Interviewer: The starting design is a 64-residue minibinder against the Veg protein from Bacillota.

The target sequence is: MGESRNVLAAIRRDLENYVGKRVRIRANKGRRRIVEREGTLEKTYPNLFVIKLDEEYQNRRLSYTYADLLTAMVEVSVYNGKERKKLNYSASSAS

The starting binder is: SREEAERFLEEMRREEGMSPVEAARPNHRYNSDVDFTVAVLDLMSEEEQTELGEAQLEAALAAQ

Backbone model:
Amino acid sequence: MGESRNVLAAIRRDLENYVGKRVRIRANKGRRRIVEREGTLEKTYPNLFVIKLDEEYQNRRLSYTYADLLTAMVEVSVYNGKERKKLNYSASSAS
Amino acid sequence: SREEAERFLEEMRREEGMSPVEAARPNHRYNSDVDFTVAVLDLMSEEEQTELGEAQLEAALAAQ
Repeated sequence: MGESRNVLAAIRRDLENYVGKRVRIRANKGRRRIVEREGTLEKTYPNLFVIKLDEEYQNRRLSYTYADLLTAMVEVSVYNGKERKKLNYSASSAS
Repeated sequence: SREEAERFLEEMRREEGMSPVEAARPNHRYNSDVDFTVAVLDLMSEEEQTELGEAQLEAALAAQ
């Protein structure tokens, strides 16, 4: 088993705790463009996760790979009531 | 779109030497159509999905 496989599985296992929860996604689209979206964590796969966006986006779905999280191209935060907790999966801050 | 995903995978598997990574490699539709992406992933085994994830991570880290 490679170490990459273990890292991906660890991220998936942690994210599975939040399936069904409201999340906020902050994505770097390049050229210093930051896009933020909110929705619900719908499902995890071994390589990526899927969110369903709020009604204002016609309940559209988006997917992001765990590589996106590890490289900090995408950040995920989860809501607990009014509070928002950022999940730290990037390789530089995952320690 | 399920039928399209099945055809996509059948065509890729029929081409001997096509890896799961290349079959699910991002193309314009795969990257921009989550329904298609999920349909393709659902036809792959968990091992194939894991291998794709490893390839995606390796490519992303090499690009840093």

How does it sit?

Designer: Every structure and binding verdict here is computed, not measured. The binder engages mainly through its third and fourth helices. On helix 3, V34 lies against target strand residues R61, L62 and S63, and D35 forms a salt bridge with R61. Binder V38, L41 and D42 gather around target Y45. On helix 4, E46 and Q49 meet target P46, while E47, T50 and E54 engage target R5. Binder Q56 hydrogen-bonds to target N47, and L57 rests on target A67 and L70.

Interviewer: With that as the parent, how does L52->N/E54->H look for binding?

Designer: Poor; predicted binding deteriorates sharply, and no reliable pose emerges. In the parent, L52 grazes target N47 and E54 forms a salt bridge with target R5. A hydrophobic side chain and a negative charge disappear together, so neither loss can take the blame alone.

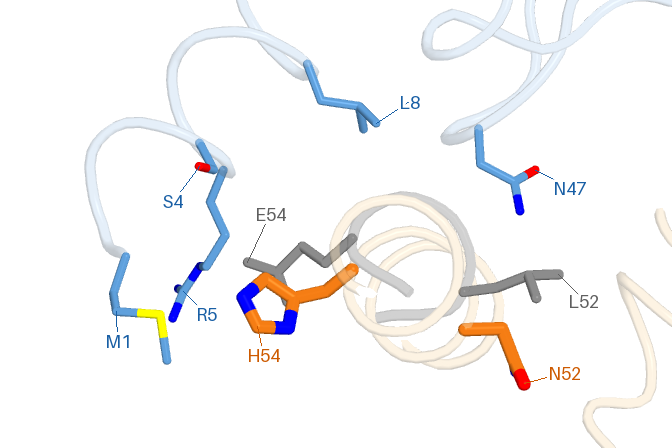
L52->N/E54->H near target R5 and N47, with old side chains gray, new ones orange and target residues blue. In every panel, a dashed line is a polar contact in that particular model; the text counts only contacts that most of the models share.

Interviewer: Does R13->M/M18->I/H28->R/Q56->M weaken or strengthen the binder's grip?

Designer: It weakens the predicted grip. Binder positions 13, 18 and 28 make no lasting target contact before or after. M56 lies against target T65 in place of the hydrogen bond to N47, and binder E46 gains a salt bridge with target R12. The lost hydrogen bond is a plausible cause, though it isn't isolated.

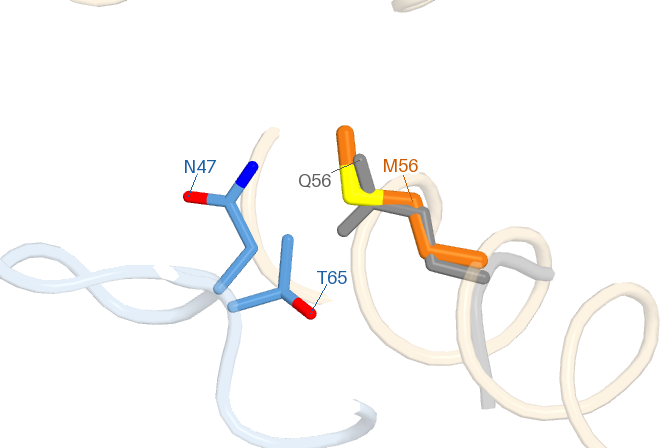
Q56->M with target N47 and T65.

Interviewer: Say whether V38->L raises binding.

Designer: It doesn't; computed binding is flat. The longer leucine keeps target Y45 and also reaches V50. Meanwhile binder V34 loses target S63, and the terminal Q64 loses target T71, which may cancel the gain. The parent stays as it is.

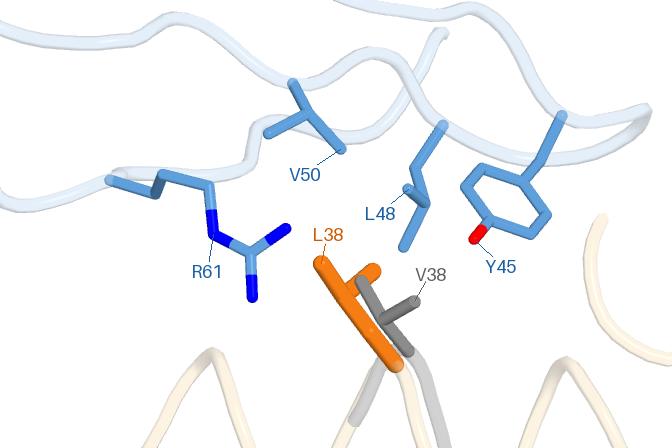
V38->L among target Y45, L48, V50 and R61.

Interviewer: Does G53->F/Q56->M strengthen how the binder holds on?

Designer: No, modelled binding gets weaker. Binder G53 only brushes target L8 and N47; F53 presses against N47, while M56 has no lasting partner. The pose shifts, gaining salt bridges to target K43 and R12 but losing contacts with R5 and A67. The added bulk may displace helix 4, though Q56's hydrogen bond is also gone.

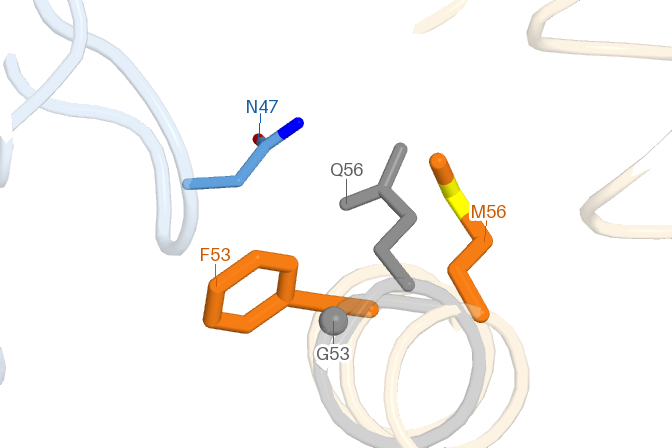
G53->F/Q56->M with target N47, the old binder overlaid on the new pose.

Interviewer: How does L57->S/Q64->H look?

Designer: Poor; predicted binding falls steeply, with no dependable pose. The parent's L57 covers target A67 and L70, and Q64 touches T71. A small polar serine probably cannot cover that hydrophobic patch, although the histidine may contribute too.

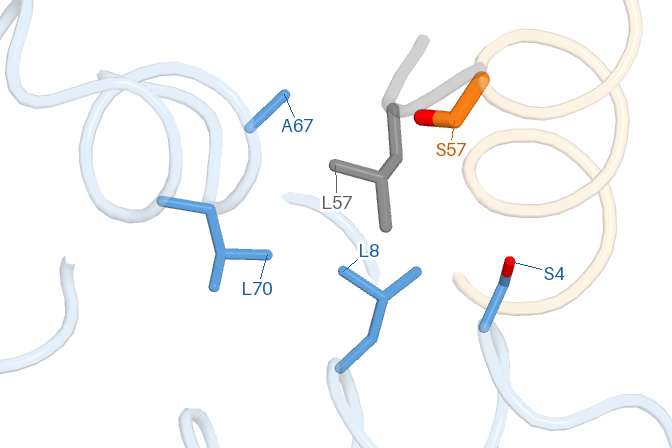
L57->S near target A67 and L70, the variant overlaid on the parent's pose.

Interviewer: Does E54->Q loosen or tighten the grip?

Designer: Neither, the predicted grip is essentially unchanged. Glutamine gives up the salt bridge with target R5, but still lies against that arginine and hydrogen-bonds to target S4. The charge at binder position 54 therefore seems dispensable. The parent keeps E54.

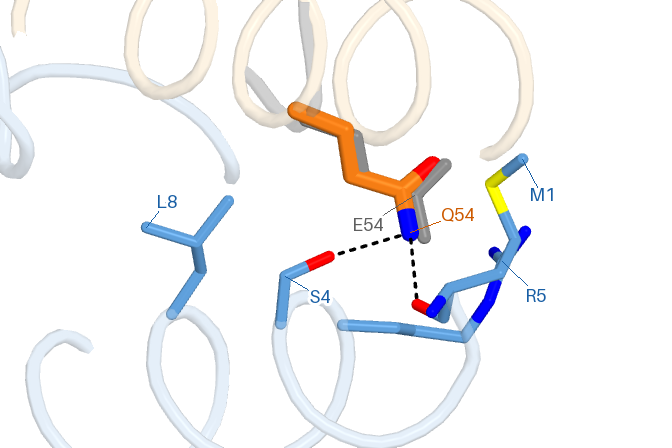
E54->Q beside target S4 and R5.

Interviewer: Say whether V38->W/L41->Y raises binding.

Designer: It doesn't; it greatly lowers computed binding, and the binder cannot be placed with confidence. In the parent, both residues sit against target Y45, with L41 also meeting L48. Two large aromatic rings may overcrowd a site that accommodates aliphatic side chains.

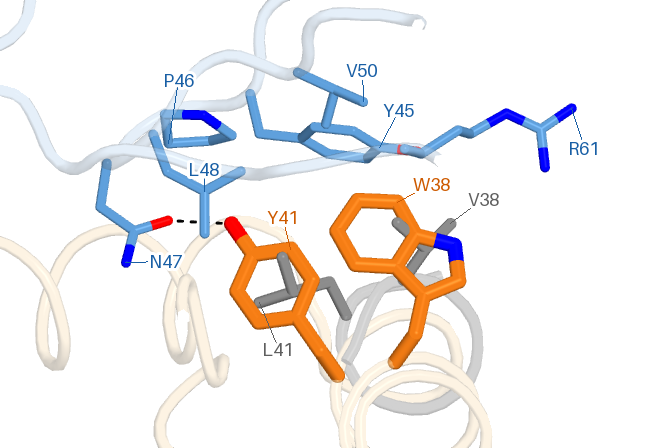
V38->W/L41->Y around target Y45, L48 and V50.

Interviewer: Does E51->D strengthen the hold?

Designer: No, predicted binding stays roughly where it is. On helix 4, E51 only skims target R5, whereas D51 forms a salt bridge with it. Binder E47 loses its own bridge to R5, so one acidic partner apparently just replaces another. The substitution isn't kept.

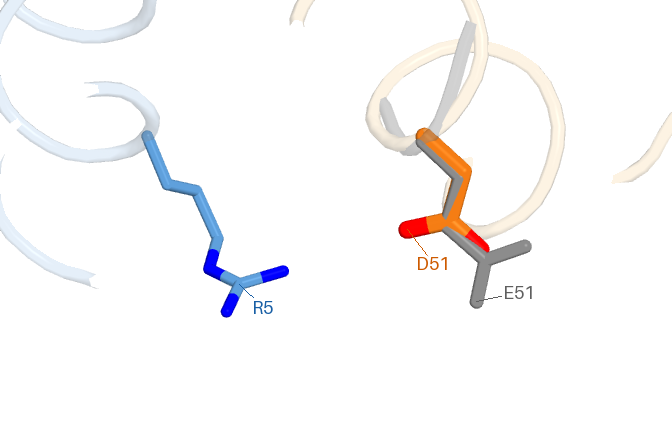
E51->D with target R5.

Interviewer: How does E47->D look for binding?

Designer: Unremarkable, with modelled binding unchanged and the parent retained. The shorter acid loses the salt bridge to target R5, and binder Q64 slips off target T71. Neither contact appears to count for much.

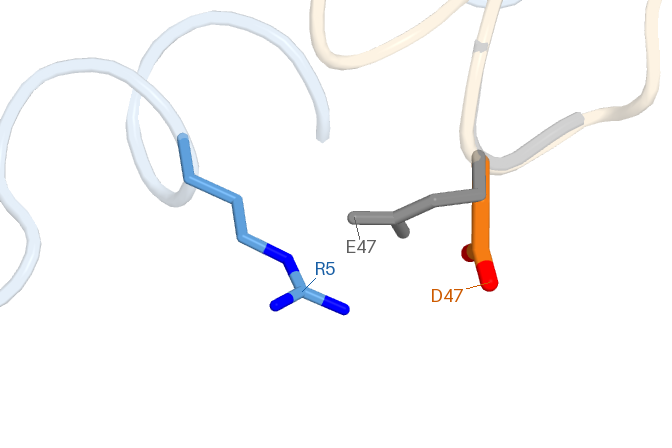
E47->D with target R5.

Interviewer: Does D42->Y weaken or strengthen the grip?

Designer: It weakens the computed grip. Binder D42 both hydrogen-bonds to target Y45 and lies against it, whereas Y42 finds no stable contact. As a lone substitution, this suggests that the short hydrogen-bond acceptor is useful there.

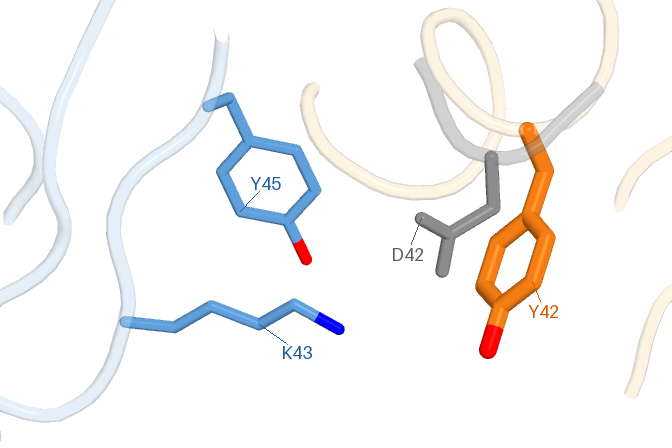
D42->Y near target K43 and Y45.

Interviewer: Say whether G53->Y/E54->F raises binding.

Designer: It doesn't; predicted binding drops a long way, leaving no trustworthy pose. The parent's G53 lies near target L8 and N47, and E54 pairs with R5. As with F53, a ring may not fit where glycine sits, but neither design changes that position alone.

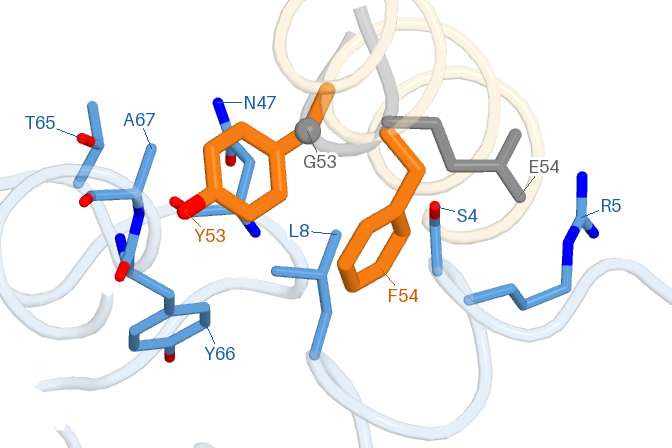
G53->Y/E54->F near target R5, L8 and N47, the variant overlaid on the parent's pose.

Interviewer: Does R13->Y/R25->F/T50->I/Q56->E strengthen the hold?

Designer: Yes, it strengthens predicted binding, and this design becomes the parent. The more hydrophobic I50 keeps target R5 and adds P46. E56 retains the hydrogen bond to target N47 and also nestles against it, while binder Y30 gains its own hydrogen bond to N47. Binder positions 13 and 25 still have no lasting contact. Closer packing on the target loop may explain the gain, but no single substitution can claim it.

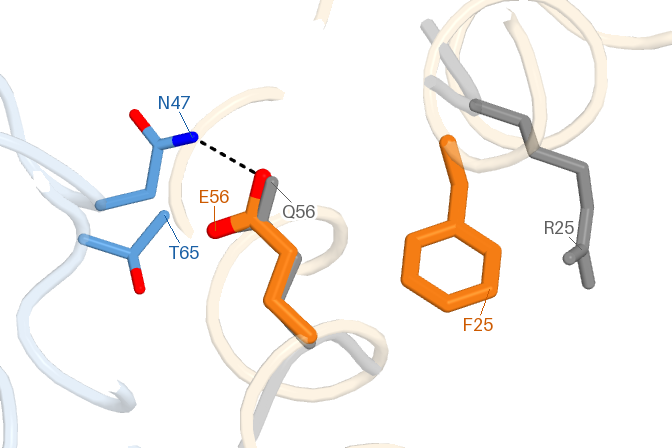
Q56->E and R25->F with target N47 and T65.

Interviewer: On that parent, how does V38->I/E56->G look?

Designer: Poor; modelled binding deteriorates. Binder I38 meets target V50 and R61 but leaves Y45. G56 loses the hold on target N47 and only grazes A67. Either loss could matter, and glycine may also destabilize the helix.

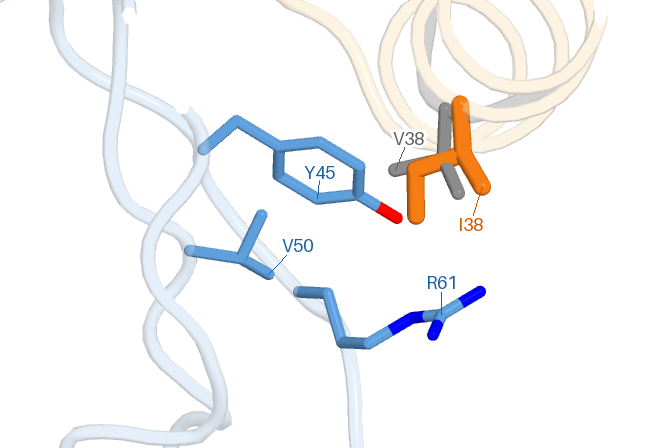
V38->I among target Y45, V50 and R61.

Interviewer: Does P26->Y loosen or tighten the grip?

Designer: It tightens the predicted grip, so Y26 joins the parent. This helix 2 position has no steady partner on the target with either residue, so direct contact doesn't explain the gain. Elsewhere, binder H28 settles on target T65 and L52 on target N47, while Y30 loses its hydrogen bond. Removing proline's backbone constraint may let the binder adjust.

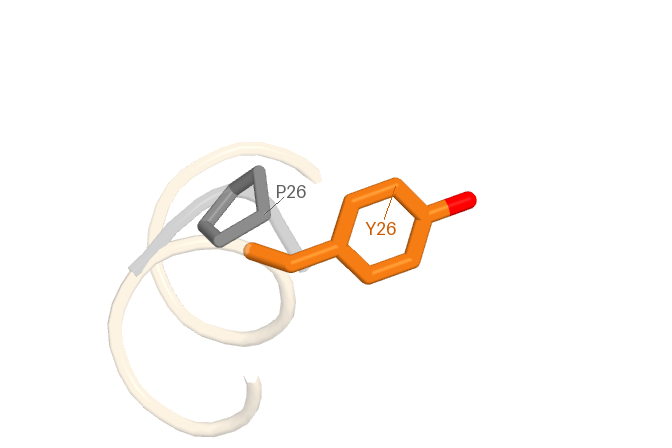
P26->Y, with no target residue close enough to be drawn.

Interviewer: Say whether V38->L/E54->M raises binding.

Designer: It does in the prediction, and both substitutions carry forward. Binder L38 again spans target Y45 and V50. M54 gives up the salt bridge and lies along target S4 and R5, where its flexible nonpolar chain may suit the arginine's hydrocarbon stem. Binder V34 loses target S63, and E56 loses its packing against N47. V38->L alone is neutral on the starting design, but this parent differs, so the credit stays with the pair.

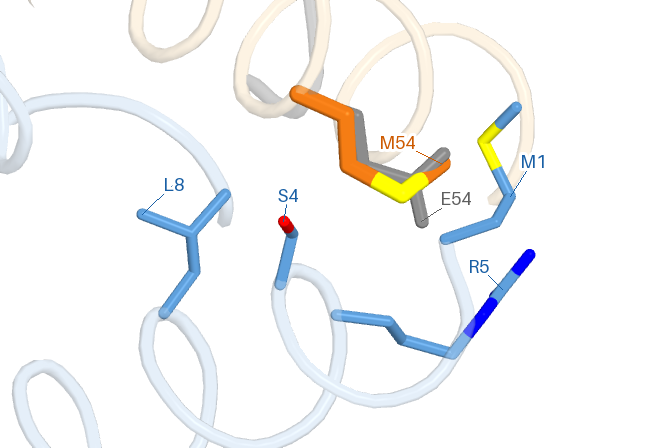
E54->M beside target S4, R5 and L8.

Interviewer: Does T37->Y/M54->E strengthen the hold?

Designer: No, computed binding gets weaker. On helix 3, Y37 reaches target L48, where T37 has no lasting contact. E54 restores the salt bridge with target R5 but leaves S4. Binder D42 and E56 also regain packing on target Y45 and N47, respectively, so added contacts are no guarantee. Methionine may suit position 54 better, or the tyrosine may carry a cost.

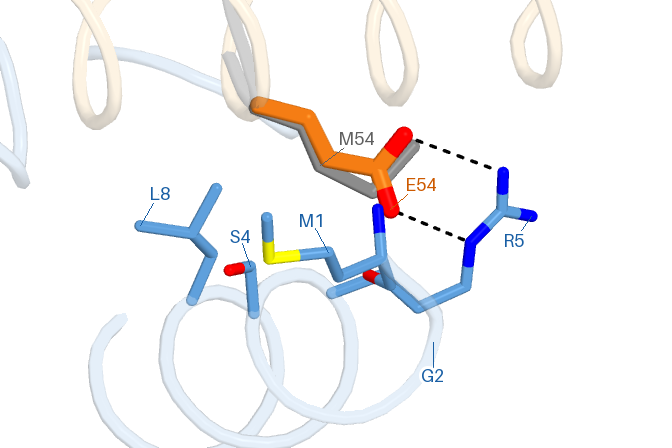
M54->E beside target S4, R5 and L8.

Interviewer: How does E46->H/Q49->V/I50->V/L57->Y look?

Designer: Poor; predicted binding deteriorates badly, and no convincing pose remains. The parent's Q49 and I50 rest on target P46, E46 skims R12 and P46, and L57 covers A67 and L70. The valines may fall short of the loop, or tyrosine may crowd the helical patch; these effects cannot be separated.

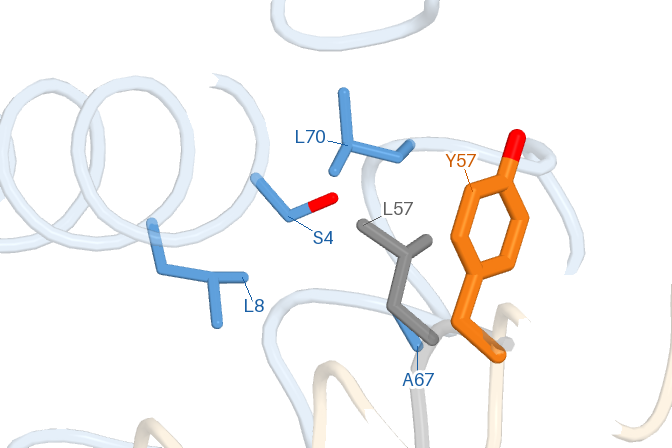
L57->Y near target A67 and L70, the variant overlaid on the parent's pose.

Interviewer: Which design is best overall?

Designer: The one carrying R13->Y/R25->F/P26->Y/V38->L/T50->I/E54->M/Q56->E. Its predicted binding is far better than the starting design's, and its interface is modelled with confidence.

Its sequence is: SREEAERFLEEMYREEGMSPVEAAFYNHRYNSDVDFTLAVLDLMSEEEQIELGMAELEAALAAQ

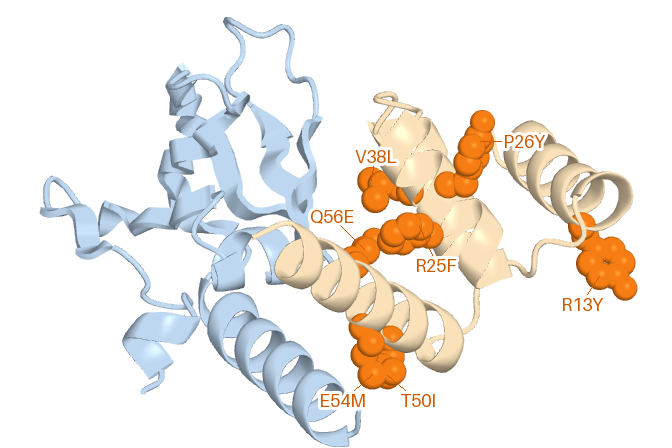
The whole final complex, with the target pale blue, the binder pale orange and side chains that differ from the start as orange spheres.

Interviewer: What does this target want from a binder?

Designer: On helix 3, the predictions favor medium-sized aliphatic residues: V34 against target R61 and L62, and L38 and L41 over target Y45, V50 and L48. Short acids accompany them, with D35 pairing with target R61 and D42 hydrogen-bonding to Y45.

On helix 4, they favor Q49 and I50 against target P46, L52 and a hydrogen-bonding E56 at target N47, and L57 over target A67 and L70. Around target R5, the best design uses nonpolar I50 and M54, and the salt bridges from binder positions 47 and 54 each seem expendable. Away from the interface, tyrosine is favored over proline at binder position 26.

The predictions disfavor tyrosine at binder position 42. They also go against designs with aromatic rings at 38 and 41 or at 53, serine or tyrosine at 57, N52 together with H54, or a residue at 56 that gives up the hydrogen bond to target N47. Those warnings are less certain for any one position, because each comes from combined substitutions.